The target is the flagellar basal body rod protein FlgB from Planctomycetaceae.

Target sequence: MLPFPSHIDQVSTLAQVAELRHRVISHNLANVNTPNYQRLDLAFEEDFLKAVRRGSDHRVVQPEIIEEEDFPVGLDGNNVDLDREVGQLQRNSLLFQTYSQILSAHLDSMRRAMQG

Starting minibinder sequence: SIVDVLEELLELLKALDPDIVFDAAPAILKVVKRQGSKSDARELAKVAREFFDSYDTDDPDFLELKAELARLEEEIDALED

The two are predicted to dock like this:
Amino acid sequence: MLPFPSHIDQVSTLAQVAELRHRVISHNLANVNTPNYQRLDLAFEEDFLKAVRRGSDHRVVQPEIIEEEDFPVGLDGNNVDLDREVGQLQRNSLLFQTYSQILSAHLDSMRRAMQG
Amino acid sequence: SIVDVLEELLELLKALDPDIVFDAAPAILKVVKRQGSKSDARELAKVAREFFDSYDTDDPDFLELKAELARLEEEIDALED
């Protein structure tokens, strides 16, 4: 693989995490009626940005799936809030589309420069 | 709101690298252009304008991207409410 500029590598990482986050949100939605289900969240961006700002190797920061315990629990012990999950899905879709477009624009620019 | 999401995204991108504004500009223009509502498109264009203006360069390719935003702003103003 050809080397990327540092910020393109960072955007690629953010896009991959957005794909993972989409699957986590989908899992929560699929379990909205599952008794005793505890919603999952993905922890990544805060630690990632700290590493970037310090000039540290951001590639050592790994996404972590965690259980969220601070949400109100329904009568069935399930803490999924459907409206919140849908909102998170919409937000994540915009982020992923934007990251994907940045990467596509960069690859098109490289392609044109190589082809003349 | 979609405007708030874009603002957060652009702050994140600038935190990665100030020069990302150049690489991100075509993608941001596409986000603004996709909106069907004049109100949303106008607000997104304001956010995009601030983001583009934060990057100080004489690069003719980037100046063309700023000109494209200006044309999009005019198209948005021409839309009926």

The structures described here, and every effect on binding, come from prediction rather than measurement.

## Variant 1: Ile2, Ala24 and Lys30

The binder takes serine in place of Ile2, proline in place of Ala24 and serine in place of Lys30. The original residues rest against the target's Leu94, Ile102 and Gln101, respectively. With these mutations, predicted affinity falls sharply, and the starting design remains the reference. The variant cannot be placed reliably on FlgB. Proline may disrupt helix 2, but its effect is not isolated.

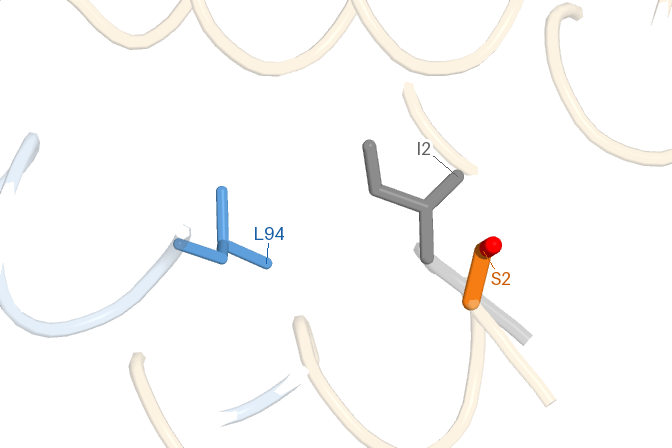
Serine in place of Ile2 near target Leu94, with the old side chain gray, the new one orange and the target's residues blue. Each close-up shows one of several predicted models, with close polar atoms joined by dashes; the discussion ignores those that don't recur across predictions.

## Variant 2: Leu12

Helix 1 receives isoleucine in place of Leu12, which contacts target Leu49. Predicted binding improves, and this variant becomes the reference. Ile12 still meets Leu49, while binder Leu16 loses target Val52 and binder Asp17 loses its hydrogen bond to target His7. Isoleucine's shape may fit better, though the contacts do not explain the gain.

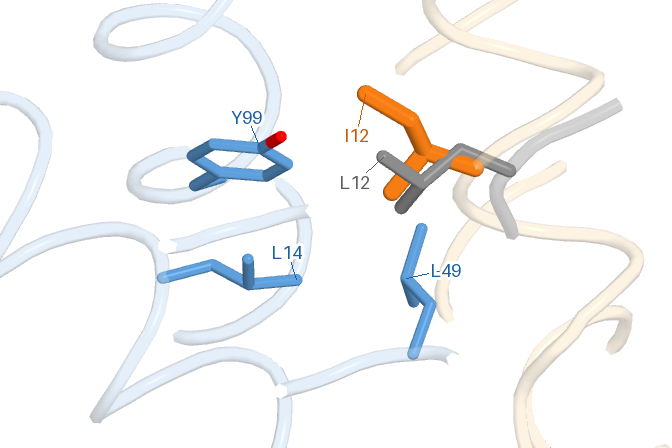
Isoleucine in place of Leu12, with target Leu14, Leu49 and Tyr99.

## Variant 3: Ala15

Glutamate goes in place of binder Ala15, which only grazes target Leu49, Val52 and Arg53. The modelled grip loosens, so alanine stays. Glu15 does form a salt bridge with Arg53, and binder Asp17 regains its hydrogen bond. Perhaps the ion pair cannot repay the cost of bringing a charge near hydrophobic side chains.

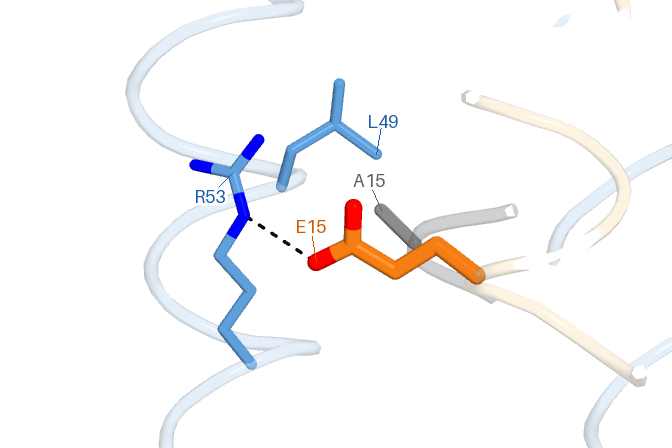
Glutamate in place of Ala15, with target Leu49 and Arg53.

## Variant 4: Leu9

The binder gets methionine in place of Leu9, which nestles against target Leu95, Thr98 and Tyr99. Its computed affinity falls, and the reference stands. Met9 reaches the same partners and new contacts appear elsewhere, but the salt bridge from binder Glu8 to target Arg91 is lost. The longer, more flexible side chain probably fits this patch less snugly.

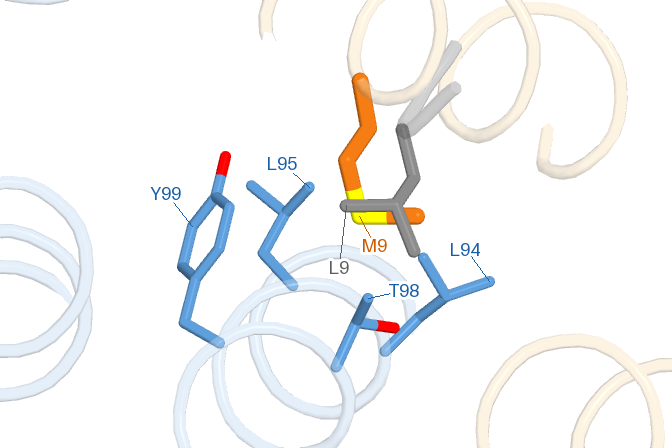
Methionine in place of Leu9, with target Leu94, Leu95, Thr98 and Tyr99.

## Variant 5: Val5, Leu6 and Lys30

This variant combines glutamate in place of Val5, tyrosine in place of Leu6 and isoleucine in place of Lys30. Val5 lies against target Arg91 and Leu94, Leu6 has no consistent partner, and Lys30 brushes target Gln101. Binding is predicted to be much weaker than the reference's, and none is kept.

Tyr6 meets Leu94 and hydrogen-bonds to target Thr98, and Ile30 settles against Gln101. Glu5 gives up Leu94 and pairs with Arg91, which loses its bridge to binder Glu8. Trading hydrophobic contact for a competing charge could be the cost, although any of the mutations may contribute.

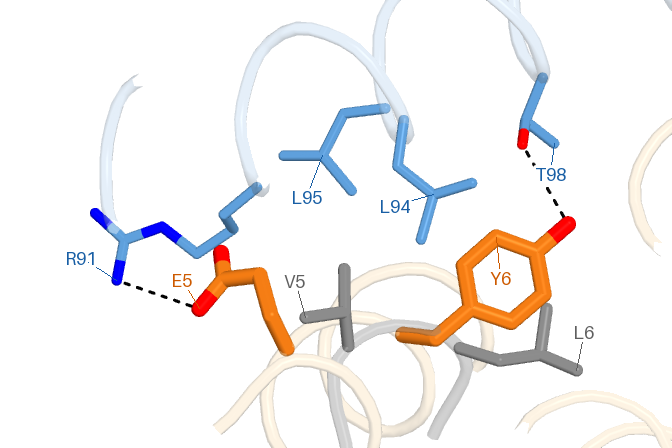
Glutamate in place of Val5 and tyrosine in place of Leu6, with target Arg91, Leu94, Leu95 and Thr98.

## Variant 6: Asp23, Ala27 and Val31

Helix 2 takes asparagine in place of Asp23, methionine in place of Ala27 and lysine in place of Val31. Asp23 hydrogen-bonds to target His7 and His106, Ala27 sits against target Gln101 and Ile102, and Val31 skims target Leu94 and Thr98. The predicted grip loosens greatly, leaving the reference unchanged. No dependable bound arrangement emerges. Altered hydrogen bonding, crowding at position 27 and a charge beside Leu94 are all plausible causes.

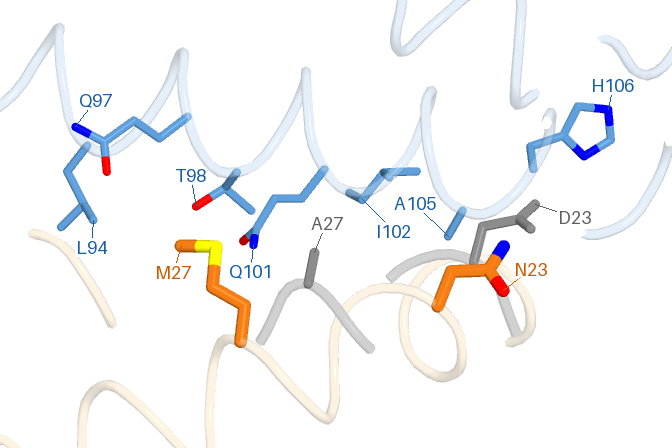
Asparagine in place of Asp23 and methionine in place of Ala27, with target residues including Gln101, Ile102 and His106.

## Variant 7: Leu6

Phenylalanine goes in place of binder Leu6, which makes no lasting contact with FlgB. Through this mutation, predicted affinity rises, and Phe6 joins Ile12 in the reference. The ring only brushes target Leu94, so direct contact explains little. It might instead steady the packing of the binder's own helices.

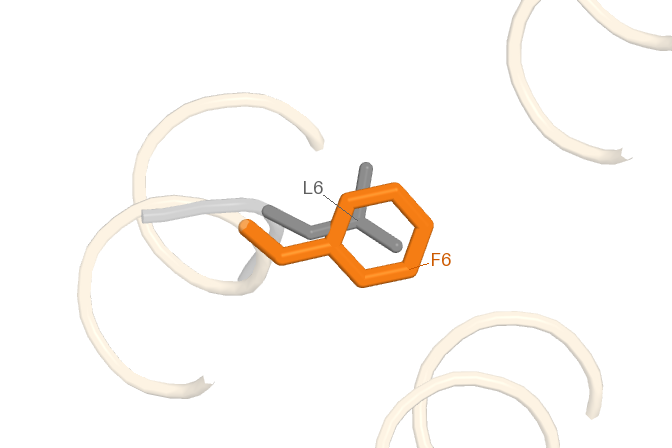
Phenylalanine in place of Leu6, with no target residue near enough to draw.

## Variant 8: Leu9

The mutation is lysine in place of binder Leu9, the partner of target Leu95, Thr98 and Tyr99. Computed binding is far weaker than the reference's, and leucine stays. The variant finds no convincing position on the target, probably because burying a charge in this largely nonpolar patch is expensive.

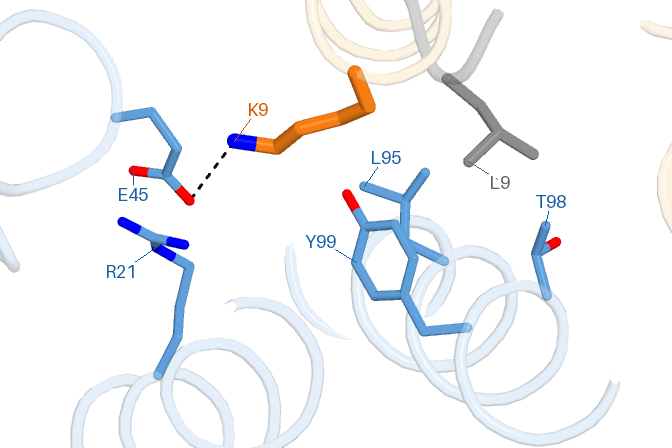
Lysine in place of Leu9, with target Arg21, Glu45, Leu95, Thr98 and Tyr99.

## Variant 9: Leu13

Helix 1 receives glutamine in place of Leu13, which leans on target Ile102. The expected grip loosens severely, and the mutation is dropped. The complex is too uncertain to assign contacts. A polar amide is presumably a poor substitute for leucine against an aliphatic partner.

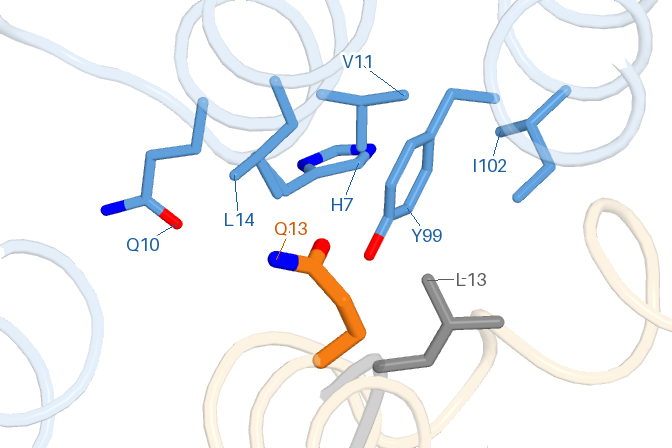
Glutamine in place of Leu13, with target residues including Val11, Leu14, Tyr99 and Ile102.

## Variant 10: Ile2

The binder takes asparagine in place of Ile2, which in the reference only grazes target Leu94. Its predicted affinity holds about steady, and the reference is retained. Asn2 has no regular partner, while binder Ile12 picks up target Leu14. This end of helix 1 seems to contribute little.

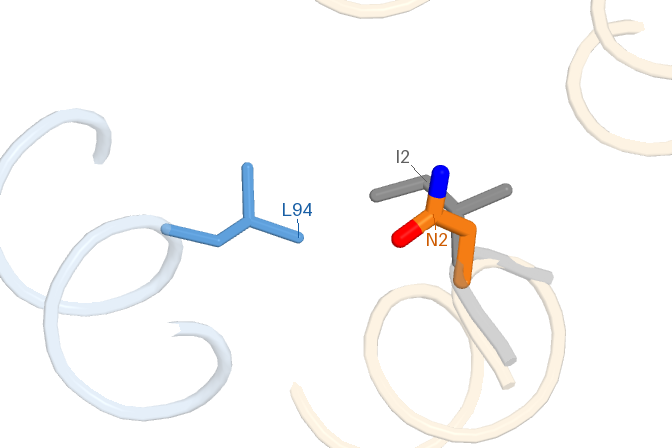
Asparagine in place of Ile2, with target Leu94.

## Variant 11: Lys30

Serine in place of binder Lys30 now appears alone, replacing a side chain in faint contact with target Gln101. Predicted binding is essentially unchanged, and lysine stays. Ser30 touches Gln101 just as lightly. The tolerance here and at position 2 points toward Pro24 as the problem in variant 1, without proving it.

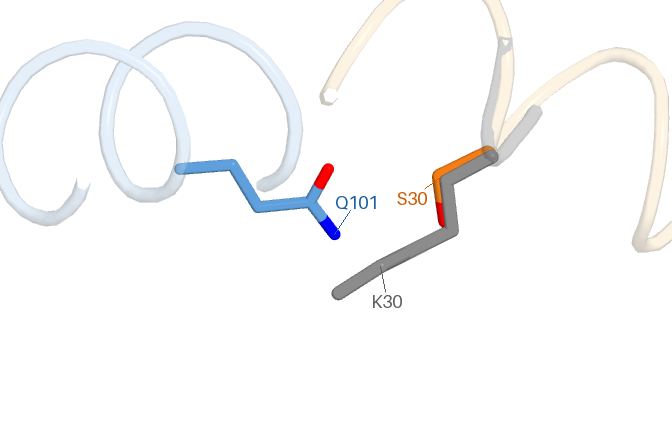
Serine in place of Lys30, with target Gln101.

## Variant 12: Leu9, Pro26 and Thr57

This variant carries isoleucine in place of Leu9, threonine in place of Pro26 and glutamate in place of Thr57. Of the originals, only Leu9 steadily engages the target, at Leu95, Thr98 and Tyr99. The modelled grip loosens sharply, and all are discarded.

Ile9 exchanges Tyr99 for target Leu94, binder Ala24 loses target Ile102, and Thr26 and Glu57 find no stable partners. A preference for leucine's shape would fit all the position 9 results, although the other mutations could act through the fold.

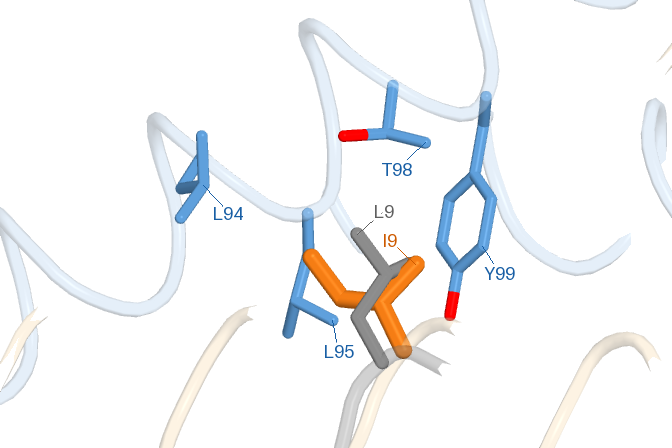
Isoleucine in place of Leu9, with target Leu94, Leu95, Thr98 and Tyr99.

## Variant 13: Leu16

The loop after helix 1 takes phenylalanine in place of Leu16, which contacts target Gln10 and Leu14. With this mutation, computed affinity falls steeply, and the reference stands. The variant has no trustworthy docking position. The rigid ring may be too bulky for the space.

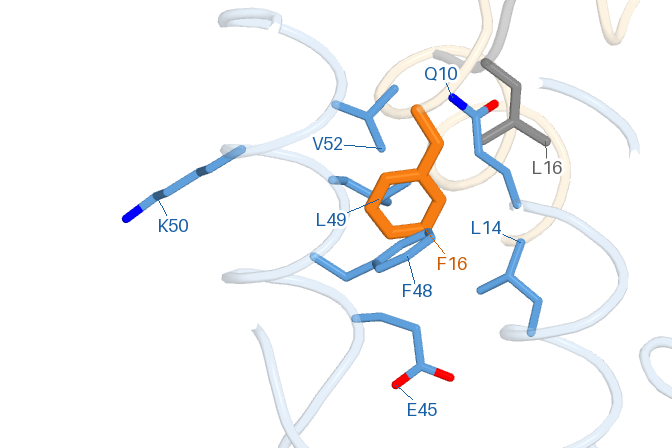
Phenylalanine in place of Leu16, laid onto the reference's pose, with target residues including Gln10, Leu14, Phe48 and Leu49.

## Variant 14: Val5

The mutation is proline in place of binder Val5, which rests on target Arg91 and Leu94. Predicted binding is much weaker than the reference's, so it is not kept. The binder shifts, and Pro5 retains only Arg91. Binder Glu8 loses its salt bridge and approaches the like-charged target Glu45, binder Leu13 leaves target Ile102, and binder Asp23 loses its hydrogen bond to target His7. A new bridge from binder Glu11 to target Arg53 apparently cannot compensate. Proline, lacking a backbone amide hydrogen, probably distorts helix 1.

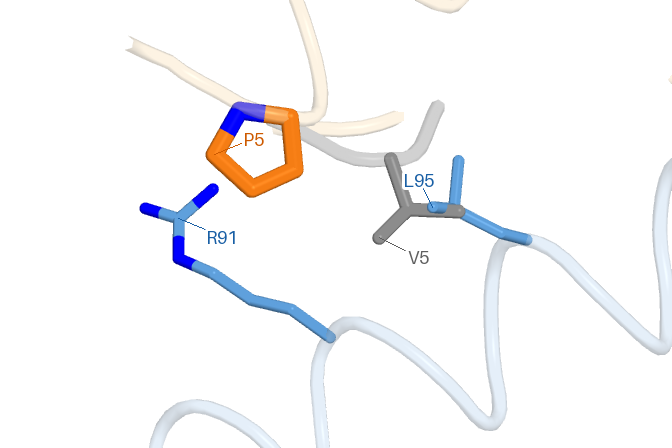
Proline in place of Val5, with the old binder laid onto the new pose beside target Arg91 and Leu95.

## Variant 15: Ile12

Aspartate goes in place of binder Ile12, the neighbour of target Leu49. The predicted grip loosens greatly, and isoleucine stays. Asp12 still meets Leu49, but despite some new contacts nearby, binder Asp23 loses target His106 and binder Val31 loses target Leu94. A carboxylate against leucine likely sheds water without gaining a polar partner.

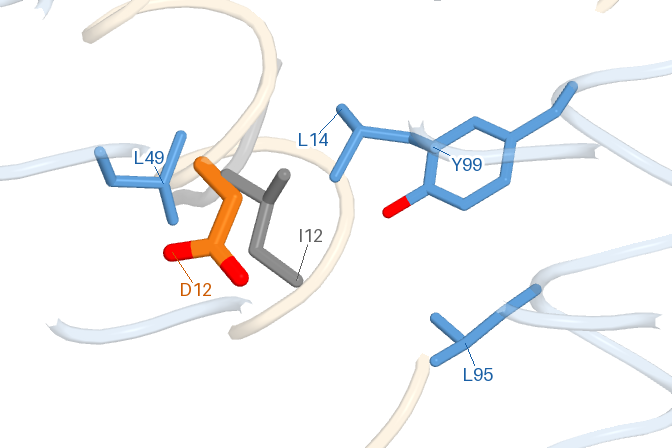
Aspartate in place of Ile12, with target Leu14, Leu49, Leu95 and Tyr99.

## Variant 16: Val5, Asp19 and Asp58

The binder takes threonine in place of Val5, glutamate in place of Asp19 and isoleucine in place of Asp58. Val5 contacts target Arg91 and Leu94, Asp19 lies against target His7, and Asp58, in a loop, has no steady partner. Predicted affinity rises, and all three enter the reference.

Thr5 and Glu19 keep their predecessors' partners, and Ile58 gains none. Threonine preserves valine's branched shape and glutamate preserves the charge, which may be why they are tolerated. The contacts do not explain the gain, and no single mutation can be credited.

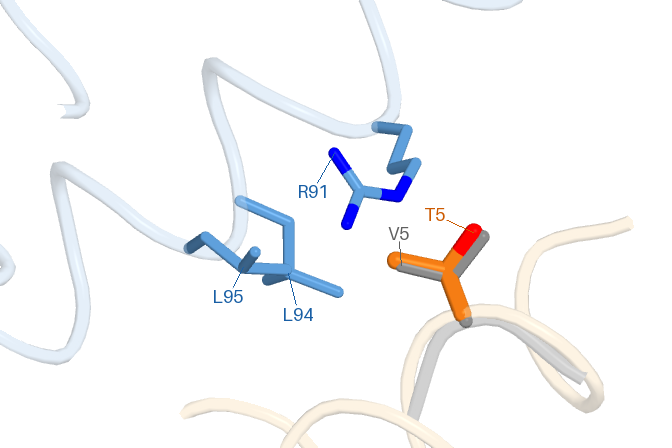
Threonine in place of Val5, with target Arg91, Leu94 and Leu95.

## The resulting design

Variant 16 is the best overall. It carries Thr5, Phe6, Ile12, Glu19 and Ile58, has a confidently modelled interface, and is predicted to bind far better than the starting design.

Final sequence: SIVDTFEELLEILKALDPEIVFDAAPAILKVVKRQGSKSDARELAKVAREFFDSYDTIDPDFLELKAELARLEEEIDALED

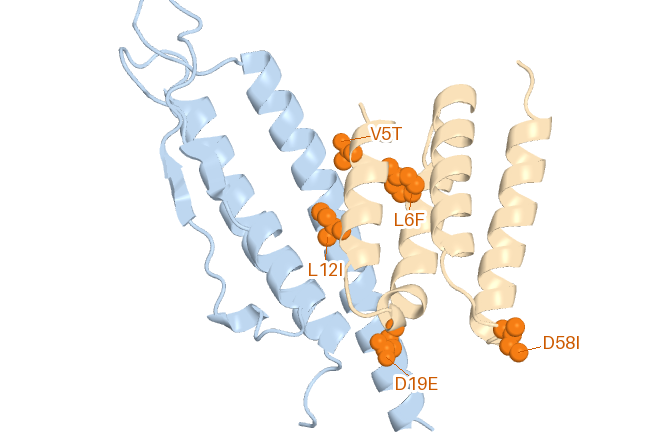
The whole final complex, with the target pale blue, the binder pale orange and side chains that differ from the start as orange spheres.

## What FlgB wants from a binder

The predictions favor a closely fitted aliphatic core: binder Leu9 against target Leu95, Thr98 and Tyr99, Ile12 against target Leu14 and Leu49, Leu13 against target Ile102, and Leu16 against target Gln10 and Leu14. Beside it, they favor a small branched residue at position 5 and phenylalanine at 6.

Acidic binder residues line the edges, with Glu8 bridging to target Arg91 and Asp17, Glu19 and Asp23 gathered around target His7. Binder Ile20, Ala24, Ala27 and Val31 add a nonpolar face on helix 2. Neither group is tested one residue at a time, while positions 2 and 30 appear tolerant.

The predictions disfavor polar or charged residues in the core, methionine at 9, an aromatic ring at 16, glutamate at 15 and new prolines in the contacting helices. An added salt bridge or hydrogen bond does not by itself ensure better predicted binding.